Substitutions in a helical minibinder against DA1-related 1

The starting design is an 88-residue, three-helix minibinder that sits with its first helix along a largely hydrophobic surface of Protein DA1-related 1 from Platanthera zijinensis.

Target sequence: MSCLECFESSIMDIDECQPIYRDIQKFYKGLNMEIDQKIPLHLVESGVIHSKLCNYEIYIIFFLPCRITAGSLLAHEMMHAWLRLNGYKMLDPHVEEGICCVMSYIWLELEMKSDSGSNVASSSSSSSSIPYRKNQRSMFERKLAEYCKYSLKNGKLPIYGDGFREGYAAVLKYGLKNVLNHIKLKRRFPC

Starting binder: RFLFQIQIIILFMKVLSSFLRNSPDEISEDDVDFVRDFFRKAKRIRRRIERNFRGGDRDLEEALRRFRSATDQLEEGLEGFIRRRRRR

The structures and the effect of every sequence change are inferred from computation, not measured.

At the binder's N-terminus, Arg1 forms a salt bridge with target Glu77, Phe4 nestles among target Leu73, His76, Cys101 and Tyr160, and Gln5 hydrogen bonds to the backbone of target Tyr59 and Ile61. Farther along, binder Phe12, Val15 and Phe19 gather around target Phe140, while the second helix covers target Phe62, Phe63 and Pro65. Each round below modifies the parent sequence, meaning the best design so far, and is compared with it. All substitutions are in the binder.

Round 1, R1F+F12Y+D31E, leaves predicted binding about the same. Phe1 trades the salt bridge for contact with target His80 and backbone hydrogen bonds to Glu97 and Tyr160. Tyr12 keeps the old ring's neighbors and adds target Leu144, suggesting room for a hydroxyl. Position 31 makes no lasting contact either way. The parent stays.

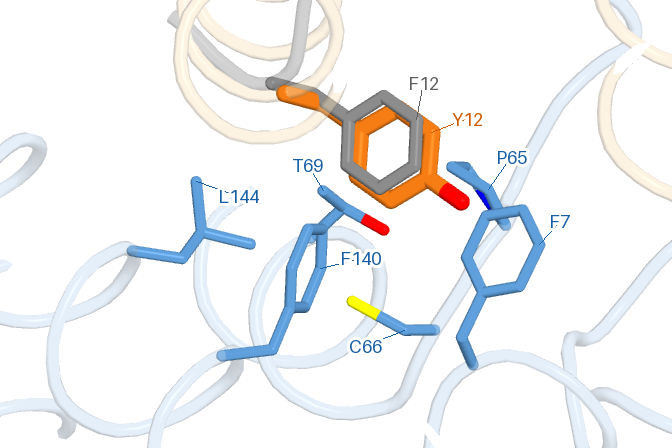
F12Y, with the old side chain in gray, the new one in orange, and target residues including Pro65, Thr69, Phe140 and Leu144 in blue. Throughout, dashed lines are the polar contacts of just the one model drawn; some don't hold up in repeat predictions, and the text doesn't count them.

Round 2 tries S23Y+D59E and is a better predicted binder. Ser23 had no steady partner, whereas Tyr23 reaches target Met139 and Lys143, whose long aliphatic portions suit an aromatic face. Glu59, like the aspartate before it, only grazes target Pro158 and Ile159. Binder Arg48 also gains a hydrogen bond to the backbone of target Glu45. The tyrosine seems the likelier contributor, though it is not tested alone. Both substitutions enter the parent sequence.

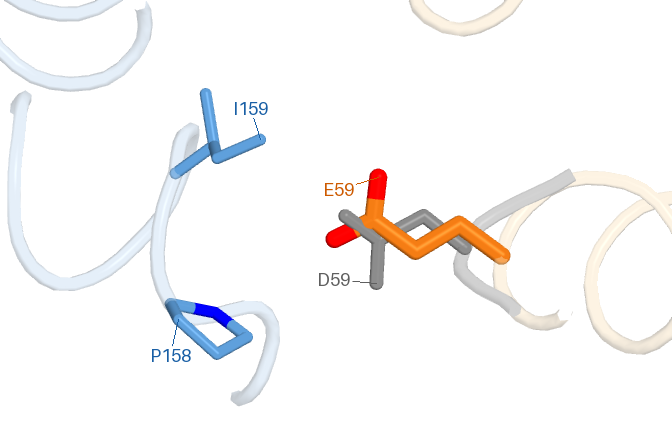
D59E beside target Pro158 and Ile159.

In round 3, Q5Y+F12I+F19L comes out far behind in the prediction. The binder cannot be placed reliably, so there are no new contacts to read. It has given up the amide that bonded to the backbone of target Tyr59 and Ile61, along with both rings against target Phe140. Any of these losses could matter, and the set is dropped.

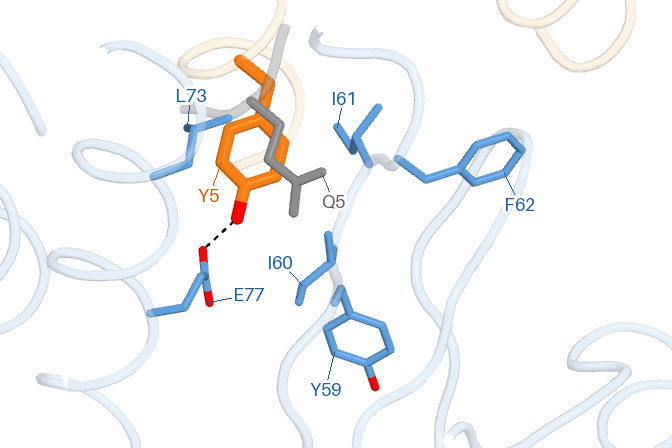
Q5Y with target Tyr59, Ile61, Phe62 and Leu73.

Round 4 brings R1F+E26Q+F34W, which is computed to be roughly neutral. Arg1 is only loosely engaged in this parent, and Phe1 again finds target His80, Glu97 and Tyr160. Gln26 brushes target Met139, and the larger Trp34 makes firmer contact with target Pro65, while binder Arg48 loses its packing against target Glu45. The extra contacts bring no net gain, and nothing is kept.

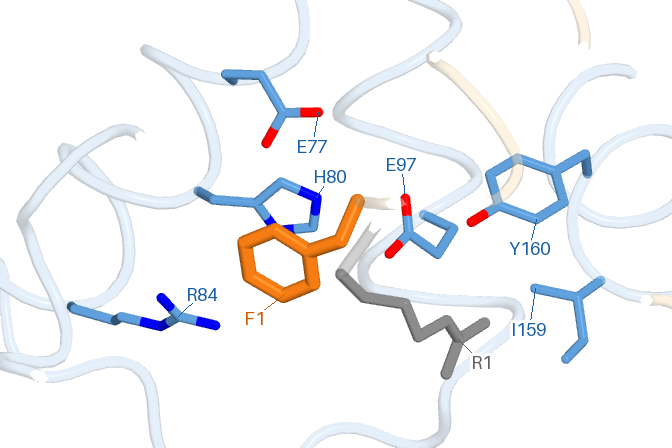
R1F near target Glu77, His80, Glu97 and Tyr160.

With F12I+V15G+D31E, round 5 is a much poorer predicted binder. The pose shifts, and Ile12 touches target Thr69 and Leu144 but loses Pro65, Cys66 and Phe140. Gly15 makes a backbone hydrogen bond to target Tyr147, yet has no side chain to fill valine's place against Phe140, Leu144 and Tyr147. Glycine also tends to destabilize helices. Glu31 picks up target Ser138 and Phe140, apparently poor compensation for hollowing out the hydrophobic center. The parent is retained.

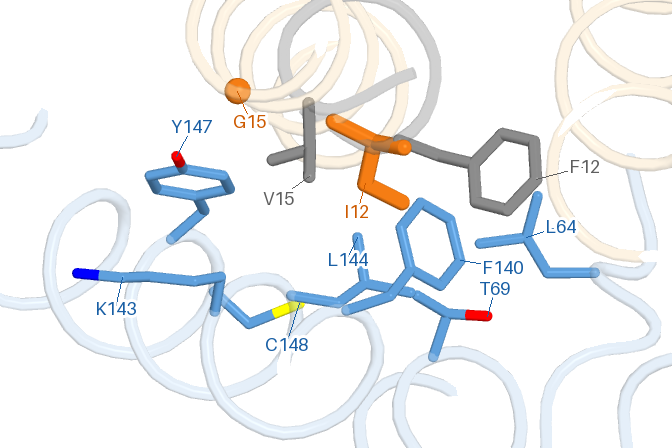
F12I and V15G facing target Thr69, Phe140, Leu144 and Tyr147.

Round 6, Q5Y+K14A+R84A, is predicted to weaken binding sharply. The binder moves, and Tyr5 hydrogen bonds to the backbone of target Phe62 and Phe63 instead of Tyr59 and Ile61. Ala14 loses lysine's contact with target Tyr147, while position 84 stays clear of the interface. Since Q5Y also appears in round 3, a plausible reading is that glutamine sets the binder's register along the target strand and a bulky ring disturbs it. This variant is discarded.

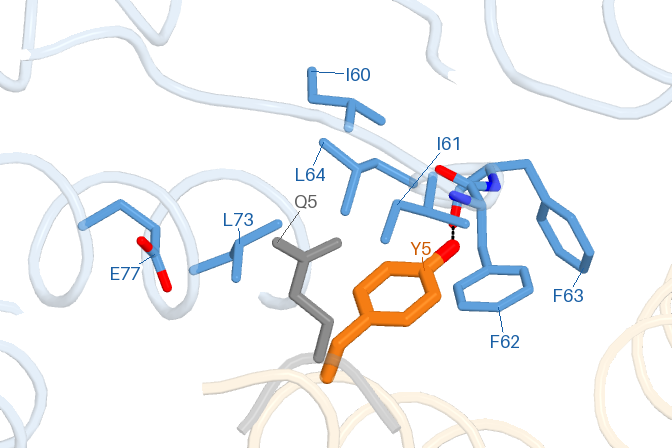
Q5Y alongside target Ile61, Phe62, Phe63, Leu64 and Leu73.

The round 7 combination, F12T+F19Y+F34V, is computed to be strongly unfavorable. Small, polar Thr12 keeps only target Pro65, giving up Cys66, Thr69 and Phe140. Tyr19 holds target Met139 and Phe140 but loses Lys143, and Val34 no longer even grazes target Pro65. Each variant with a beta-branched residue at position 12 has fallen far behind, which suggests the site needs a ring's breadth, although other substitutions always came along. The parent stands.

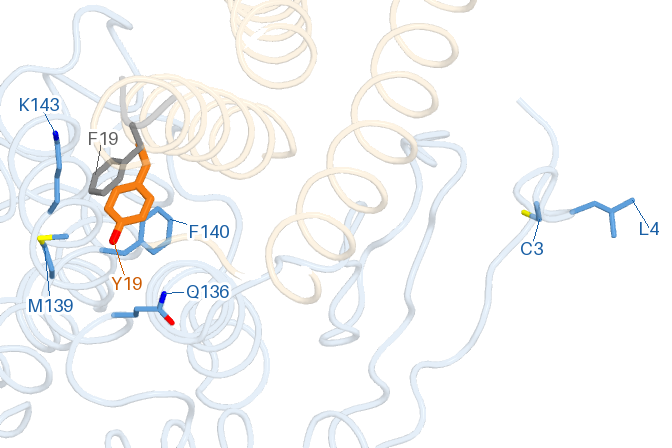
F19Y near target Met139, Phe140 and Lys143.

Round 8 introduces L11A+S18D+I45L and comes out ahead in the prediction. Ala11 keeps target Tyr147 but lets go of Cys148 and Ser151, Leu45 keeps target Phe62 but not Phe63, and Asp18 has no steady partner, just as serine had none. Elsewhere, binder Val15 gains target Lys143 and binder Phe38 and Lys41 gain target Phe62, while binder Phe4 and Phe67 lose target Leu73 and Phe62, respectively. Perhaps less bulk at position 11 lets the helix settle, or alanine and leucine favor helix formation, but the contacts give no clear explanation. All three join the parent sequence.

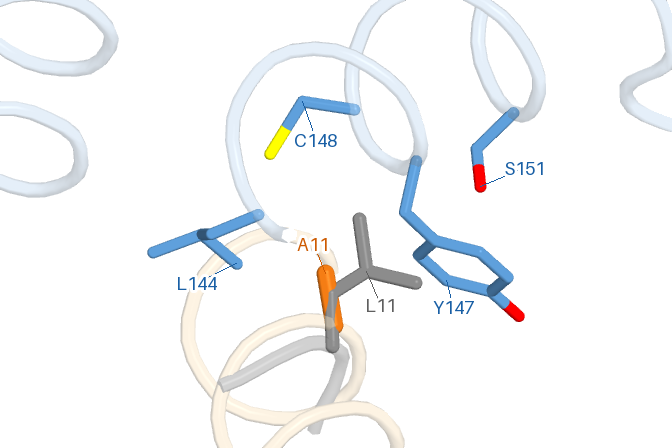
L11A opposite target Leu144, Tyr147, Cys148 and Ser151.

For round 9, R1S+R48E makes little difference to predicted binding. Ser1 replaces the salt bridge with hydrogen bonds to target Glu77, Glu97 and Tyr160. Arg48 had bonded to the backbone of target Val44, Glu45, Gly47 and Ile61, whereas Glu48 retains a bond to Gly47 and contact with Ser46. Arginine's extensive network therefore looks less essential than its appearance suggests. Neither substitution is adopted.

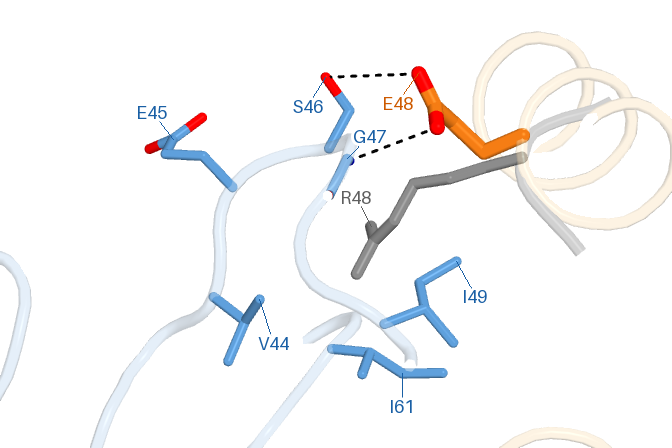
R48E beside target Val44, Glu45, Ser46, Gly47 and Ile61.

Round 10 is I9L+A42Y+E59Q, a poorer predicted binder. Leu9 still meets target Phe62, and Gln59 preserves glutamate's contacts with target Leu157 and Ile159 while adding Pro158. Tyr42 leans on target Phe62 and bonds to the backbone of Phe63, but binder Phe38 and Lys41 lose Phe62. The added ring may crowd an already occupied patch. The parent carries on unchanged.

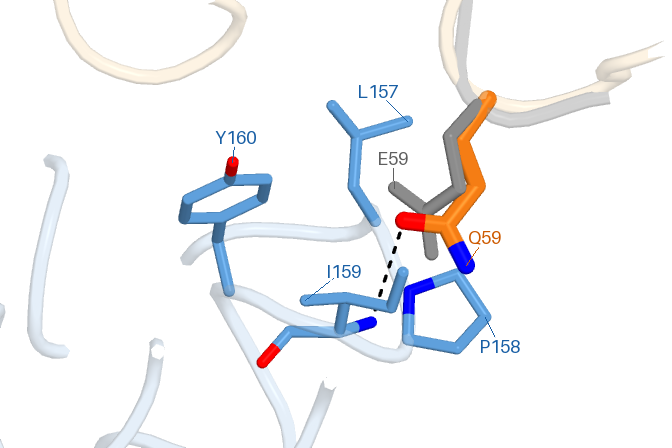
E59Q next to target Leu157, Pro158 and Ile159.

In round 11, V15M+D31Y is computed to be unfavorable. Met15 touches the same target residues as valine: Phe140, Lys143, Leu144 and Tyr147. Position 31 switches from target Phe7 to Ile130, and binder Phe38 and Lys41 lose target Phe63. The larger side chains may disturb the seating of the second helix, though their effects cannot be separated. Both are left out.

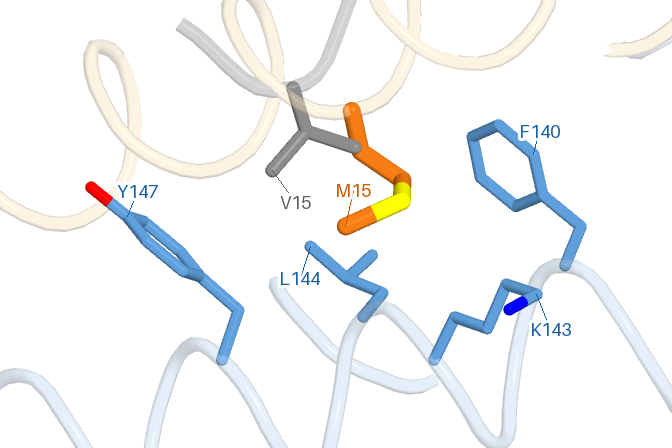
V15M among target Phe140, Lys143, Leu144 and Tyr147.

Round 12 pairs V15A+R48D and is predicted to weaken binding. Ala15 loses target Lys143, as does binder Tyr23. Asp48 swaps arginine's backbone network for a hydrogen bond to target Ser46. Because glutamate was tolerated in round 9, aspartate's shorter reach or weaker helix preference is a likelier problem than its charge, and the underfilled position 15 may contribute too. The parent remains.

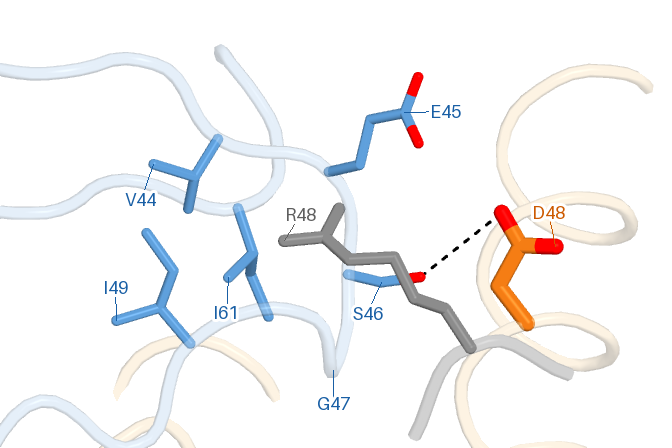
R48D with target Glu45, Ser46, Gly47 and Ile61.

F19L+F39Y+R48D, in round 13, comes out behind in the prediction. Leu19 only skims target Met139 and Phe140, where the ring sat firmly, and binder Tyr23 loses its hydrogen bond to target Lys143. Asp48 merely rests against target Ser46, and position 39 stays off the interface. Shortening either 19 or 48 could account for the result, and none of this carries forward.

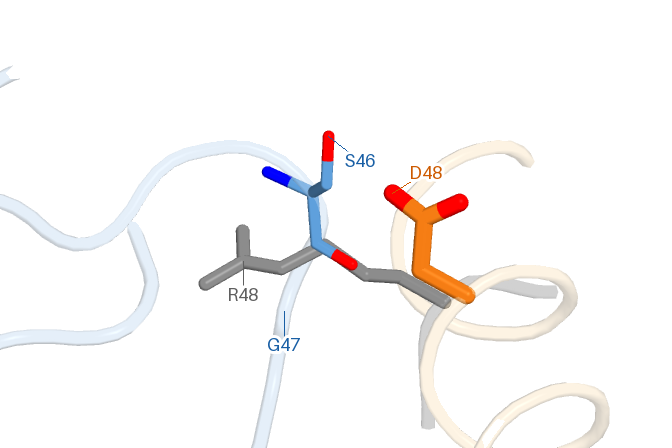
R48D near target Ser46 and Gly47, with the old binder overlaid on the new pose.

Round 14 makes D31E+F34L+F38M and yields a poorer predicted binder. Glu31 leaves target Phe7 for hydrogen bonds with Ser2 and Leu4. Leu34 keeps target Phe7 but loses Pro65. Met38 reaches target Phe7, Phe63 and Pro65 but loses Phe62, as does binder Lys41. This aromatic, proline-containing patch may prefer flat rings to aliphatic chains. The set is not kept.

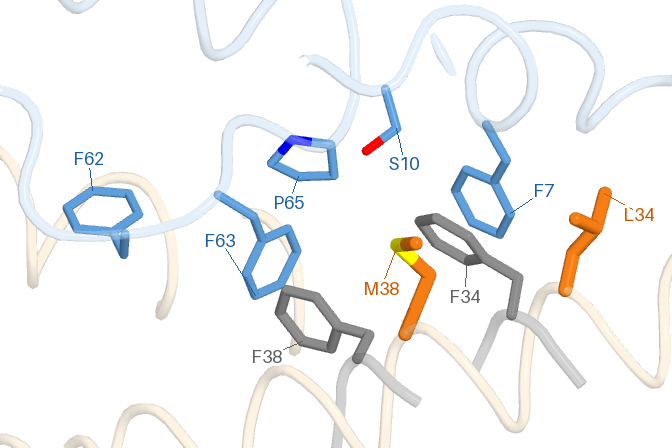
F38M and F34L against target Phe7, Phe62, Phe63 and Pro65.

In round 15, R1M+F53Y+E62A is about level with the parent in the prediction. Met1 gives up the salt bridge and only brushes target Glu77, Glu97 and Tyr160. Ala62 loosens the contact with target Leu157, and position 53 has no lasting target contact before or after. These positions appear forgiving, and the parent is retained.

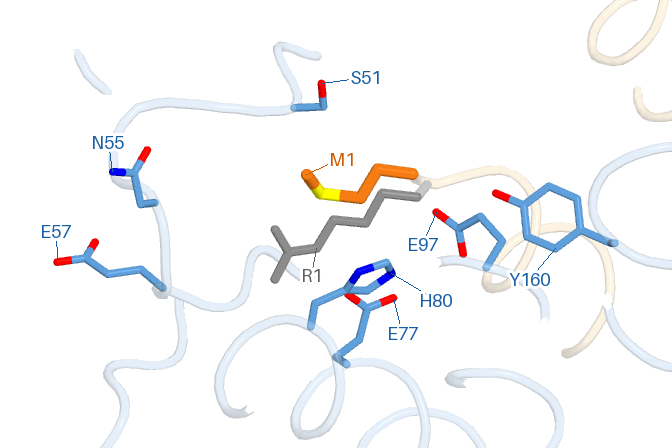
R1M near target Glu77, His80, Glu97 and Tyr160.

Round 16, R1K+F4L, is computed to be highly unfavorable. Lys1 preserves the salt bridge with target Glu77, though it loses His80 and Tyr160. Leu4 keeps target His76 but no longer reaches Cys101 or Tyr160, and binder Arg48 loses its bonds to the backbone of target Val44 and Ile61. Given the variety tolerated at position 1, the missing ring at position 4 is the likely cause, although it is not isolated. The pair is dropped.

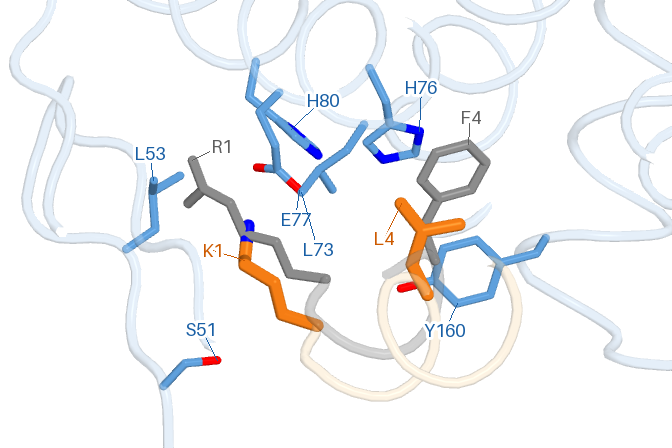
F4L and R1K with target His76, Glu77, His80 and Tyr160.

The best design overall is the round 8 sequence, carrying L11A+S18D+S23Y+I45L+D59E. It is a far better predicted binder than the start, with a confidently modelled interface.

Final binder: RFLFQIQIIIAFMKVLSDFLRNYPDEISEDDVDFVRDFFRKAKRLRRRIERNFRGGDRELEEALRRFRSATDQLEEGLEGFIRRRRRR

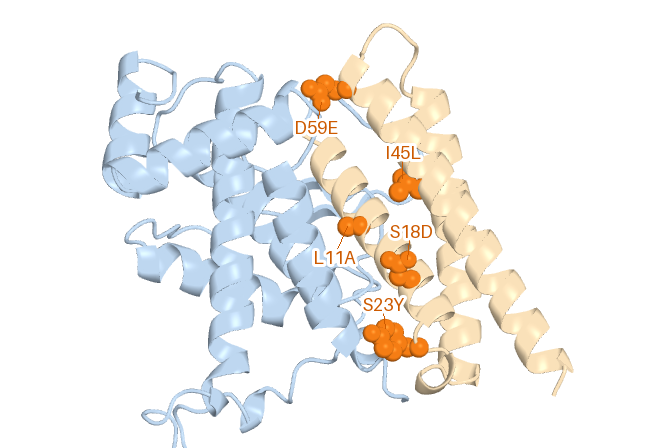
The final complex, with the target in pale blue, the binder in pale orange, and side chains that differ from the start as orange spheres.

For this target, the predictions favor a first helix with well-fitted hydrophobic anchors, bearing in mind that every round changed several positions together. Binder position 4 appears to need a ring reaching target His76, Cys101 and Tyr160, and position 5 a glutamine bonding to the backbone of target Tyr59 and Ile61. Around target Phe140, the preferred pattern is phenylalanine or tyrosine at 12, compact valine at 15 and phenylalanine at 19, extended by Tyr23 against target Met139 and Lys143. On the second helix, aromatics at 34 and 38, with Leu45, suit target Phe7, Phe62, Phe63 and Pro65. Position 1 accepts varied chemistry, alanine suffices at 11, and 48 tolerates glutamate as well as arginine.

The predictions argue against shrinking the aromatic anchors, resizing Val15, placing tyrosine at 5, 31 or 42, and using aspartate at 48. They also suggest that new contacts alone are a poor guide, so check whether a substitution leaves the existing anchors seated.